# Point mutations in a minibinder against toxin HigB-2

The target was toxin HigB-2 from Enterobacterales.

Target sequence: MLHFIETPIFERWINDLLTPDEYQKFQAHLLTDPTAGPTISHTGGCRKIRWALPAKGKSGGIRVIYYYLTTDGEIHLLYAYPKSEQENLTDAQKAVMKKFAELIEAAK

Starting binder sequence: MTDRERLEELIAWLIDQVKYLSNNDPELIRRVNETLDEILEIVKKTASEEKYEKAKEIVKEIREHIGNPALFVLQLLFFIDTIMQ

Predicted complex (target, then binder):
């Protein structure tokens, strides 16, 4: 069974970006297909999914960074940010995400 | 070396230390805190007062989570996203 594991920082960011109802819709979408977000090069398998909010227009969407641990059915929600702030991850961000993916794998 | 290049070097060093943080080595903790001090000095020199105040808040969280590698690395991500962009 698939389930979400939220980091404390993800929880803080997502509450600023989405209402609870909007977040439930996002969660439902990702549960339907945990591989919907393409993998990000050089992150050890982290994924980025773009989530549009039709009521908020072109600038209202968000990006969610997550790691899908297939063996345990876990979706680790790592980070979220508004579309307007960043299009692509920097090398420094990718390096951090790779370290986090390694820590998740090691903990299992 | 430019201030930006030095900042990137310091962040890269912090990322490399994550695998050792669970050892609770007092010398490593001291060096991490010294590295965070230098990062803040660079931000103070090169960024707006508003960005510097936010950097101080994030660095406070990083220091408080040195003993928790997962939270440490996540706070580094937040720093990179908020301060270095």
């Amino acid at each position: 069974m698939l389930h979400f594991i939220e980091t404390p920082i993800f929880e803080r960011w997502i509450n600023d970006l989405l209402t609870p109802d909007e977040y439930q819709k996002f969660q439902a979408h990702l549960l339907t297909d945990p591989t919907a977000g393409p993998t990000i090069s050089h992150t050890g398998g982290c994924r980025k999914i773009r989530w549009a909010l039709p009521a908020k227009g072109k600038s209202g969407g968000i990006r969610v960074i997550y790691y899908y641990l297939t063996t345990d059915g876990e979706i680790h929600l790592l980070y979220a940010y508004p579309k307007s702030e960043q299009e692509n991850l920097t090398d420094a961000q990718k390096a951090v995400m790779k370290k986090f993916a390694e820590l998740i794998e090691a903990a299992k | 070396m430019t201030d930006r290049e030095r900042l990137e070097e310091l962040i890269a060093w912090l990322i490399d230390q994550v695998k050792y943080l669970s050892n609770n080595d007092p010398e490593l903790i001291r060096r991490v805190n010294e590295t965070l001090d230098e990062i803040l000095e660079i931000v103070k020199k090169t960024a707006s007062e508003e960005k510097y105040e936010k950097a101080k808040e994030i660095v406070k969280e990083i220091r408080e989570h040195i003993g928790n590698p997962a939270l440490f690395v996540l706070q580094l991500l937040f720093f990179i996203d908020t301060i270095m962009q």

All structures and effects on binding were predicted by computation, and none was measured.

## D81I

Asp81, on helix 4 of the binder, lay against target Tyr79 and formed a hydrogen bond with it. With isoleucine in its place, the design ranked lower than the starting sequence and was set aside. It had no reliable pose on the target, so its contacts were unknown. Isoleucine has no side-chain group that can accept a hydrogen bond, which may explain the loss.

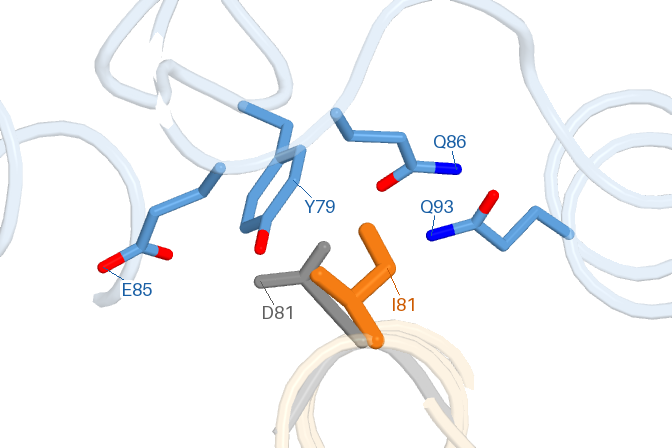
Close-up of D81I laid onto the earlier design's pose, with the old side chain in gray, the new one in orange and target Tyr79, Glu85, Gln86 and Gln93 in blue. Dashes in these pictures mark polar contacts in a single prediction; only those that persist from model to model count as bonds in the text.

## F78Y

F78Y added a hydroxyl group to binder Phe78, a helix 4 residue that only grazed target Arg12. The mutation was predicted to be advantageous and was carried forward. Tyr78 made light contact with target Ile9 as well as Arg12. A ring with a polar tip may suit the neighborhood of an arginine, although such faint contacts did not establish a cause.

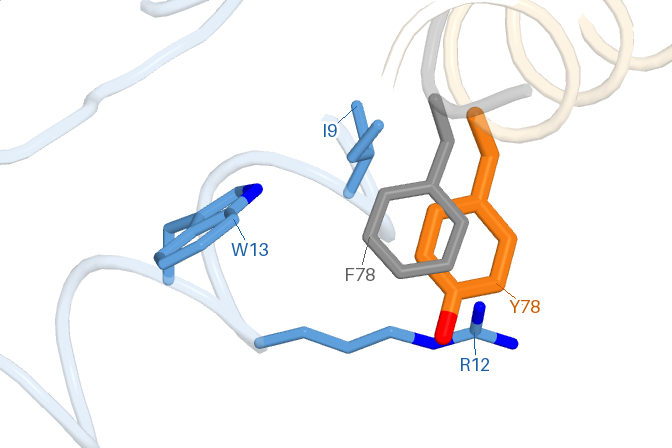
Close-up of F78Y with target Ile9, Arg12 and Trp13.

## A70D

Binder Ala70, near the start of helix 4, brushed target Phe100 and Leu103. Changing it to aspartate had a negative predicted effect, and alanine was retained. The binder could not be placed with confidence. A carboxylate beside these nonpolar side chains would probably give up water without gaining a polar partner.

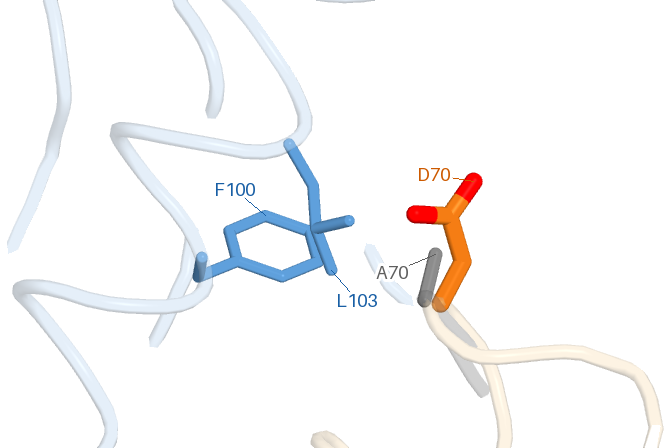
Close-up of A70D with target Phe100 and Leu103.

## L77V

Valine replaced Leu77, which sat in the middle of binder helix 4 against target Tyr79, Gln93, Val96 and Met97. This design scored far below the best design so far and was dropped. No dependable pose emerged. Valine is also hydrophobic, but it is shorter and branches nearer the backbone, so it probably could not fill the space that leucine occupied.

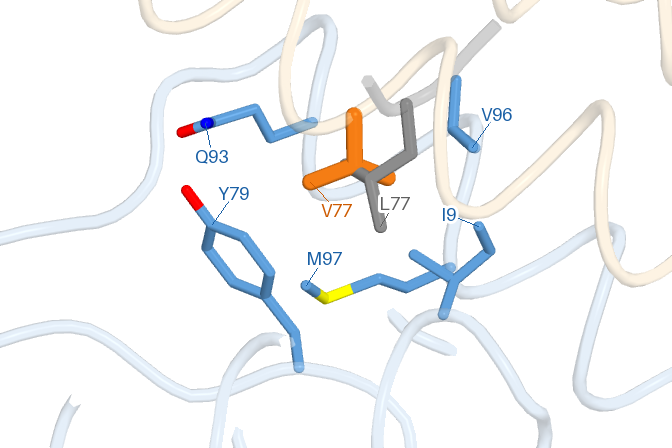
Close-up of L77V with target Ile9, Tyr79, Gln93, Val96 and Met97.

## V73A

On binder helix 4, Val73 rested on target Val96 and Phe100. Trimming it to alanine was predicted to be tolerated: the design ranked about level with the best design so far, which kept its valine. Ala73 only skimmed the same target residues, while binder Ile15 gained contact with target Ala92 and binder Leu74 with target Ile9. These gains may have offset the looser local fit.

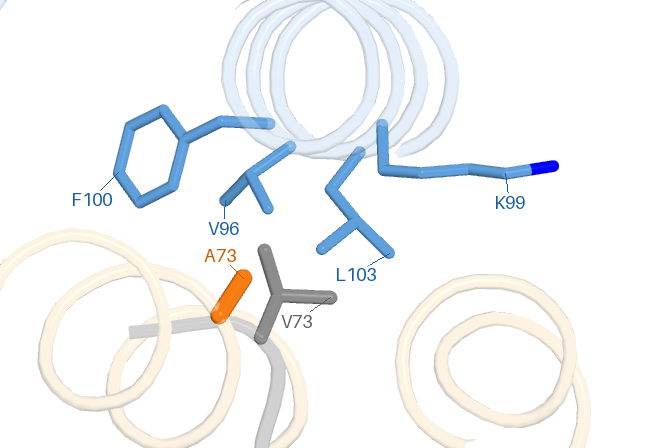
Close-up of V73A with target Val96, Lys99, Phe100 and Leu103.

## D81K

D81K reversed the charge of binder Asp81, which hydrogen-bonded to target Tyr79 and also lay near the negatively charged target Glu85. The mutation was predicted to be highly damaging and was not kept. The modelled pose was uncertain. Taken with D81I, this suggested that the fit of a short hydrogen-bond acceptor against Tyr79 mattered more than any repulsion from Glu85.

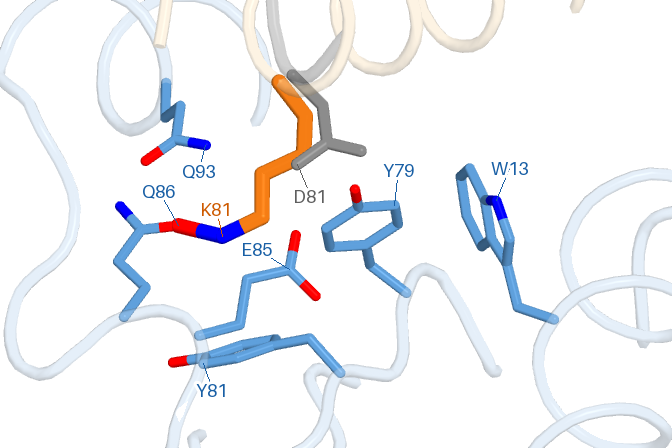
Close-up of D81K with target residues including Trp13, Tyr79 and Glu85.

## A70V

Binder Ala70, in marginal contact with target Phe100 and Leu103, was changed to valine. The design scored above the best design so far and took its place. Val70 fitted against both target residues, while binder Val73 gained contact with target Leu103 and binder Leu77 with target Leu78. The added nonpolar bulk probably covered a hydrophobic patch that alanine hardly reached and aspartate did not suit.

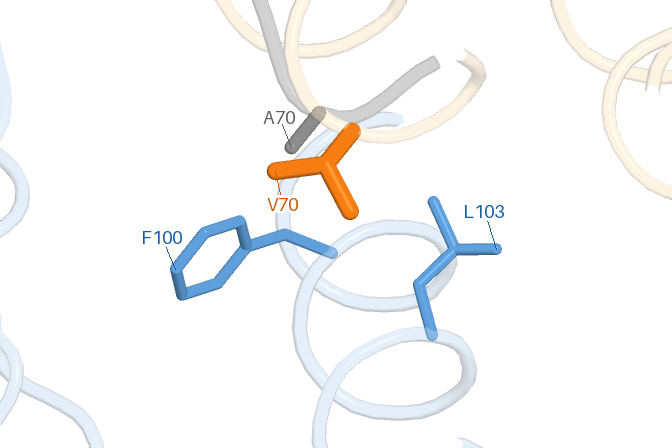
Close-up of A70V with target Phe100 and Leu103.

## I80G

I80G removed the side chain of binder Ile80, which leaned on target Ala92 from helix 4. The predicted effect was strongly negative, so isoleucine stayed. No trustworthy arrangement of the complex was obtained. Glycine offers no side-chain packing and tends to destabilize helices, and either property could have contributed.

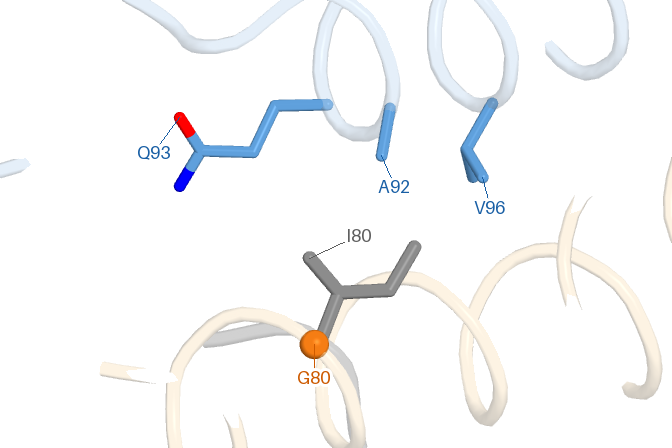
Close-up of I80G laid onto the earlier design's pose, with target Ala92, Gln93 and Val96.

## Q75E

Gln75 on binder helix 4 had no consistent contact with the target. Its mutation to glutamate was predicted to be helpful and was kept alongside F78Y and A70V. Glu75 lay against target Ile9 and formed a salt bridge with target Arg12. Elsewhere, binder Leu77 gained contact with target Trp13 and lost it with target Leu78. Because glutamine and glutamate are almost the same size, the new charge pair was the likeliest source of the gain.

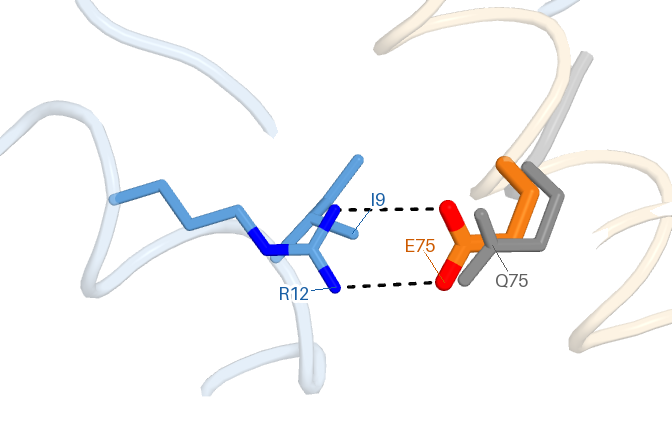
Close-up of Q75E with target Ile9 and Arg12.

## H65Y

Tyrosine was substituted for His65, a residue on binder helix 3 with no stable target contact. The design ranked lower than the best design so far and was discarded. Tyr65 reached target Ile9, binder Val18 and Val73 met target Lys99, and binder Leu71 met target Thr7. However, binder Tyr78 lost its packing against Ile9, and binder Asp81 lost the hydrogen bond and packing that it had by then made with target Trp13. The new ring may have displaced interactions more useful than those it brought.

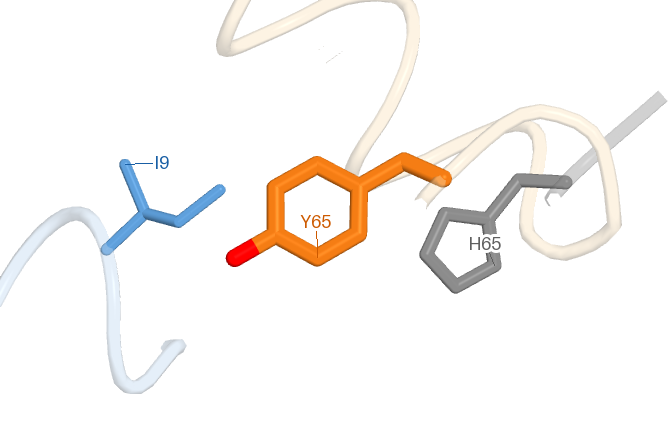
Close-up of H65Y with target Ile9.

## L77R

Binder Leu77, at this stage surrounded by target Trp13, Gln93, Val96 and Met97, was mutated to arginine. The change was predicted to be very harmful, and leucine was retained. The binder's position on the target was left unresolved. A long, charged side chain would be difficult to bury in this mostly nonpolar site, which probably accounted for the result.

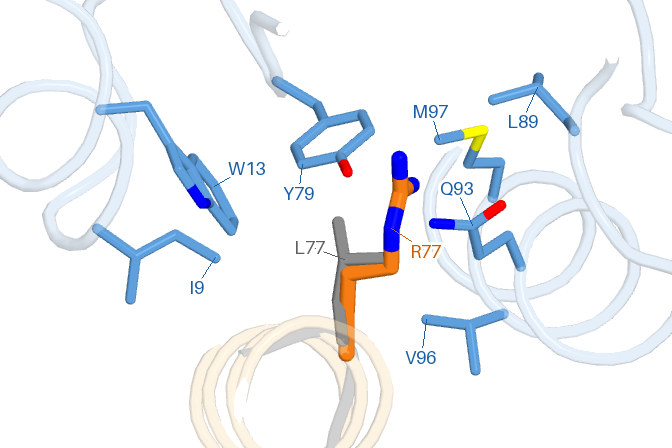
Close-up of L77R laid onto the earlier design's pose, with target residues including Trp13, Gln93, Val96 and Met97.

## L77V with A70V and Q75E present

L77V was made in a binder that now carried A70V and Q75E, with Leu77 touching target Trp13, Gln93, Val96 and Met97. The design ranked far lower than the best design so far and was not adopted. As before, it lacked a credible pose. The same result in both backgrounds supported the inference that this site needed leucine's reach and shape as well as its hydrophobicity.

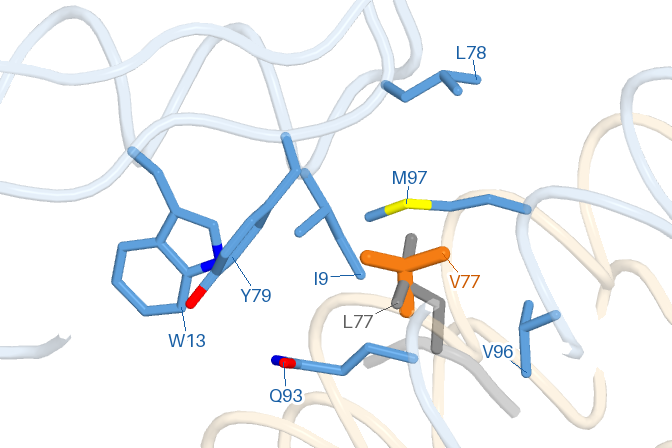
Close-up of L77V with target residues including Trp13, Tyr79, Gln93, Val96 and Met97.

## Y78Q

Glutamine replaced binder Tyr78, whose ring by now lay against target Ile9, Arg12 and Trp13. The predicted effect was negative, and tyrosine remained. Gln78 still touched Ile9 and formed a hydrogen bond with Arg12, but it no longer lay against Trp13, which also lost its contact with binder Leu77 and its hydrogen bond to binder Asp81. New contacts from binder Val18 to target Lys99 and binder Leu76 to target Val96 apparently did not compensate. The aromatic ring may have helped organize the interface around Trp13.

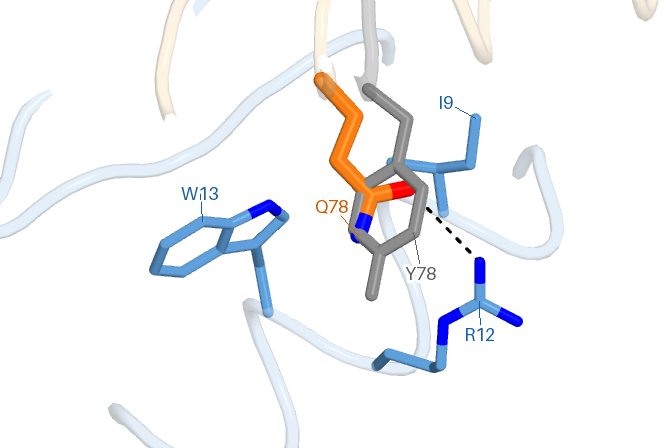
Close-up of Y78Q with target Ile9, Arg12 and Trp13.

## T82K

Near the end of binder helix 4, Thr82 made no persistent contact with the target. With lysine there, the design ranked higher than the best design so far, and the mutation was carried forward. Lys82 only grazed target Trp13. Binder Leu71 gained contact with target Thr7 and Ile9, and binder Leu74 with target Leu78, while binder Leu77 lost contact with target Met97. The lysine's own contact did not explain the gain, which may have come from a small shift in how the helix sat.

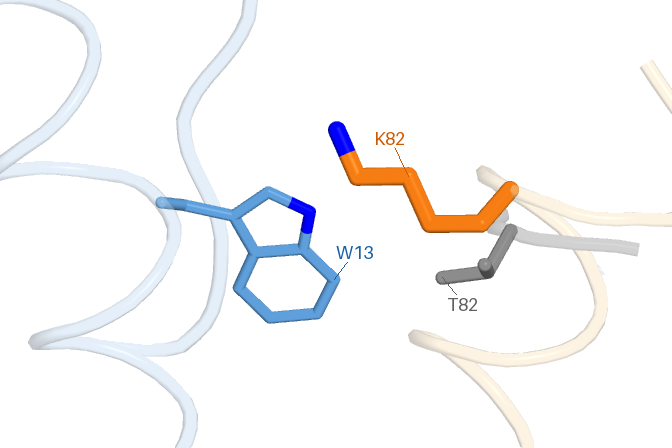
Close-up of T82K with target Trp13.

## V73D

V73D introduced a negative charge at binder Val73, which lay on target Val96 and Phe100. The design scored far below the best design so far, so valine was kept. Asp73 still touched Val96 and formed a hydrogen bond with the backbone of Phe100, while binder Leu74 lost contact with target Leu78. Since alanine had been tolerated here, the penalty probably came from placing a charge against a nonpolar surface more than from losing valine's bulk.

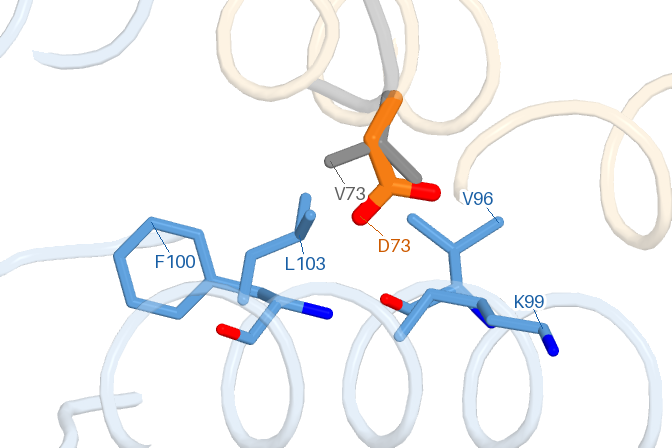
Close-up of V73D with target Val96, Lys99, Phe100 and Leu103.

## E75Y

Binder Glu75, which touched target Ile9 and paired with target Arg12, was exchanged for tyrosine. This mutation was predicted to be harmful and was left out. Tyr75 preserved the Ile9 contact but not the salt bridge. Binder Val18 gained contact with target Lys99 and binder Leu77 with target Met97, whereas binder Leu71 parted from target Thr7 and Ile9, and binder Leu74 from target Leu78. Glutamate had now outranked both glutamine and tyrosine, which suggested that its charge was the useful feature.

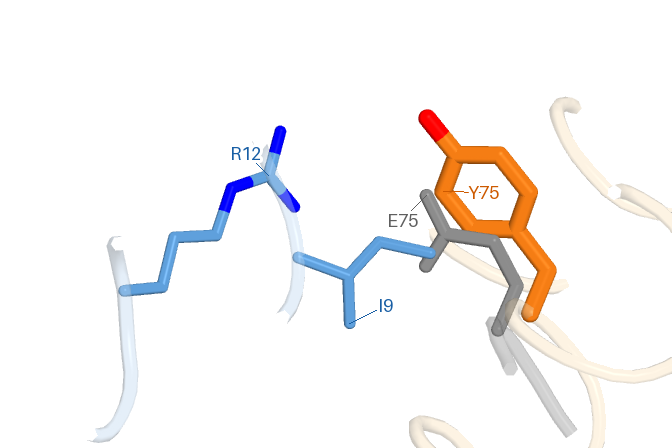
Close-up of E75Y with target Ile9 and Arg12.

## I15E

Ile15 on binder helix 1 sat against target Ala95, Val96 and Lys99. Replacing it with glutamate was predicted to be severely damaging, and isoleucine was retained. The design had no well-defined pose. Although glutamate could in principle pair with Lys99, nonpolar packing on this part of the target helix was probably worth much more.

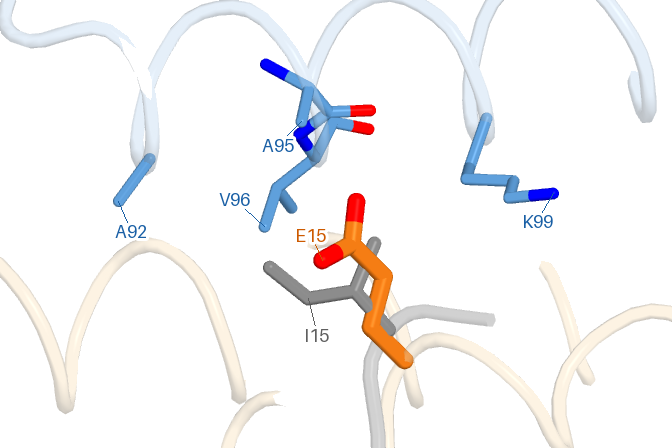
Close-up of I15E with target Ala92, Ala95, Val96 and Lys99.

## A70V, Q75E, F78Y and T82K combined

The best design overall carried A70V, Q75E, F78Y and T82K, all on helix 4. It ranked far higher than the starting design, and its interface was predicted with confidence.

Final binder sequence: MTDRERLEELIAWLIDQVKYLSNNDPELIRRVNETLDEILEIVKKTASEEKYEKAKEIVKEIREHIGNPVLFVLELLYFIDKIMQ

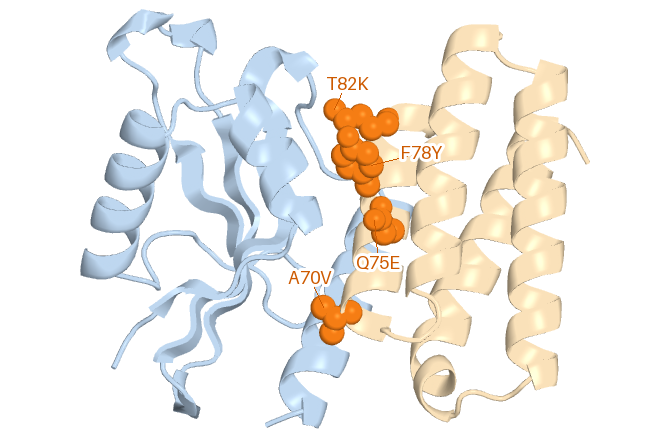
The whole final complex, with the target in pale blue, the binder in pale orange and the side chains that differ from the start as orange spheres.

## What the predictions favored

The predictions favored a nonpolar core on binder helix 4, supported by Ile15 on helix 1. Binder position 77 was best served by leucine, which reached target Trp13, Tyr79, Gln93 and Val96. Isoleucine was preferred at binder position 15, against target Ala95, Val96 and Lys99, and at position 80, against target Ala92. Valine suited binder position 70, beside target Phe100 and Leu103, and position 73 accepted either valine or alanine. Binder Val18, Pro69, Leu71 and Leu74 also packed against the target, but they were not varied.

Around this core, the predictions favored specific polar side chains on the binder: glutamate at 75 to pair with target Arg12, tyrosine at 78 to cover target Ile9, Arg12 and Trp13, and aspartate at 81 to hydrogen-bond with target Trp13 and Tyr79, despite the nearby target Glu85. Lysine was preferred to threonine at binder position 82 for less certain reasons.

The predictions disfavored acidic residues at binder positions 15, 70 and 73, arginine or the shorter valine at 77, glycine at 80, and isoleucine or lysine at 81. They also disfavored H65Y, Y78Q and E75Y, each of which made new contacts while giving up existing ones around target Ile9, Arg12 or Trp13.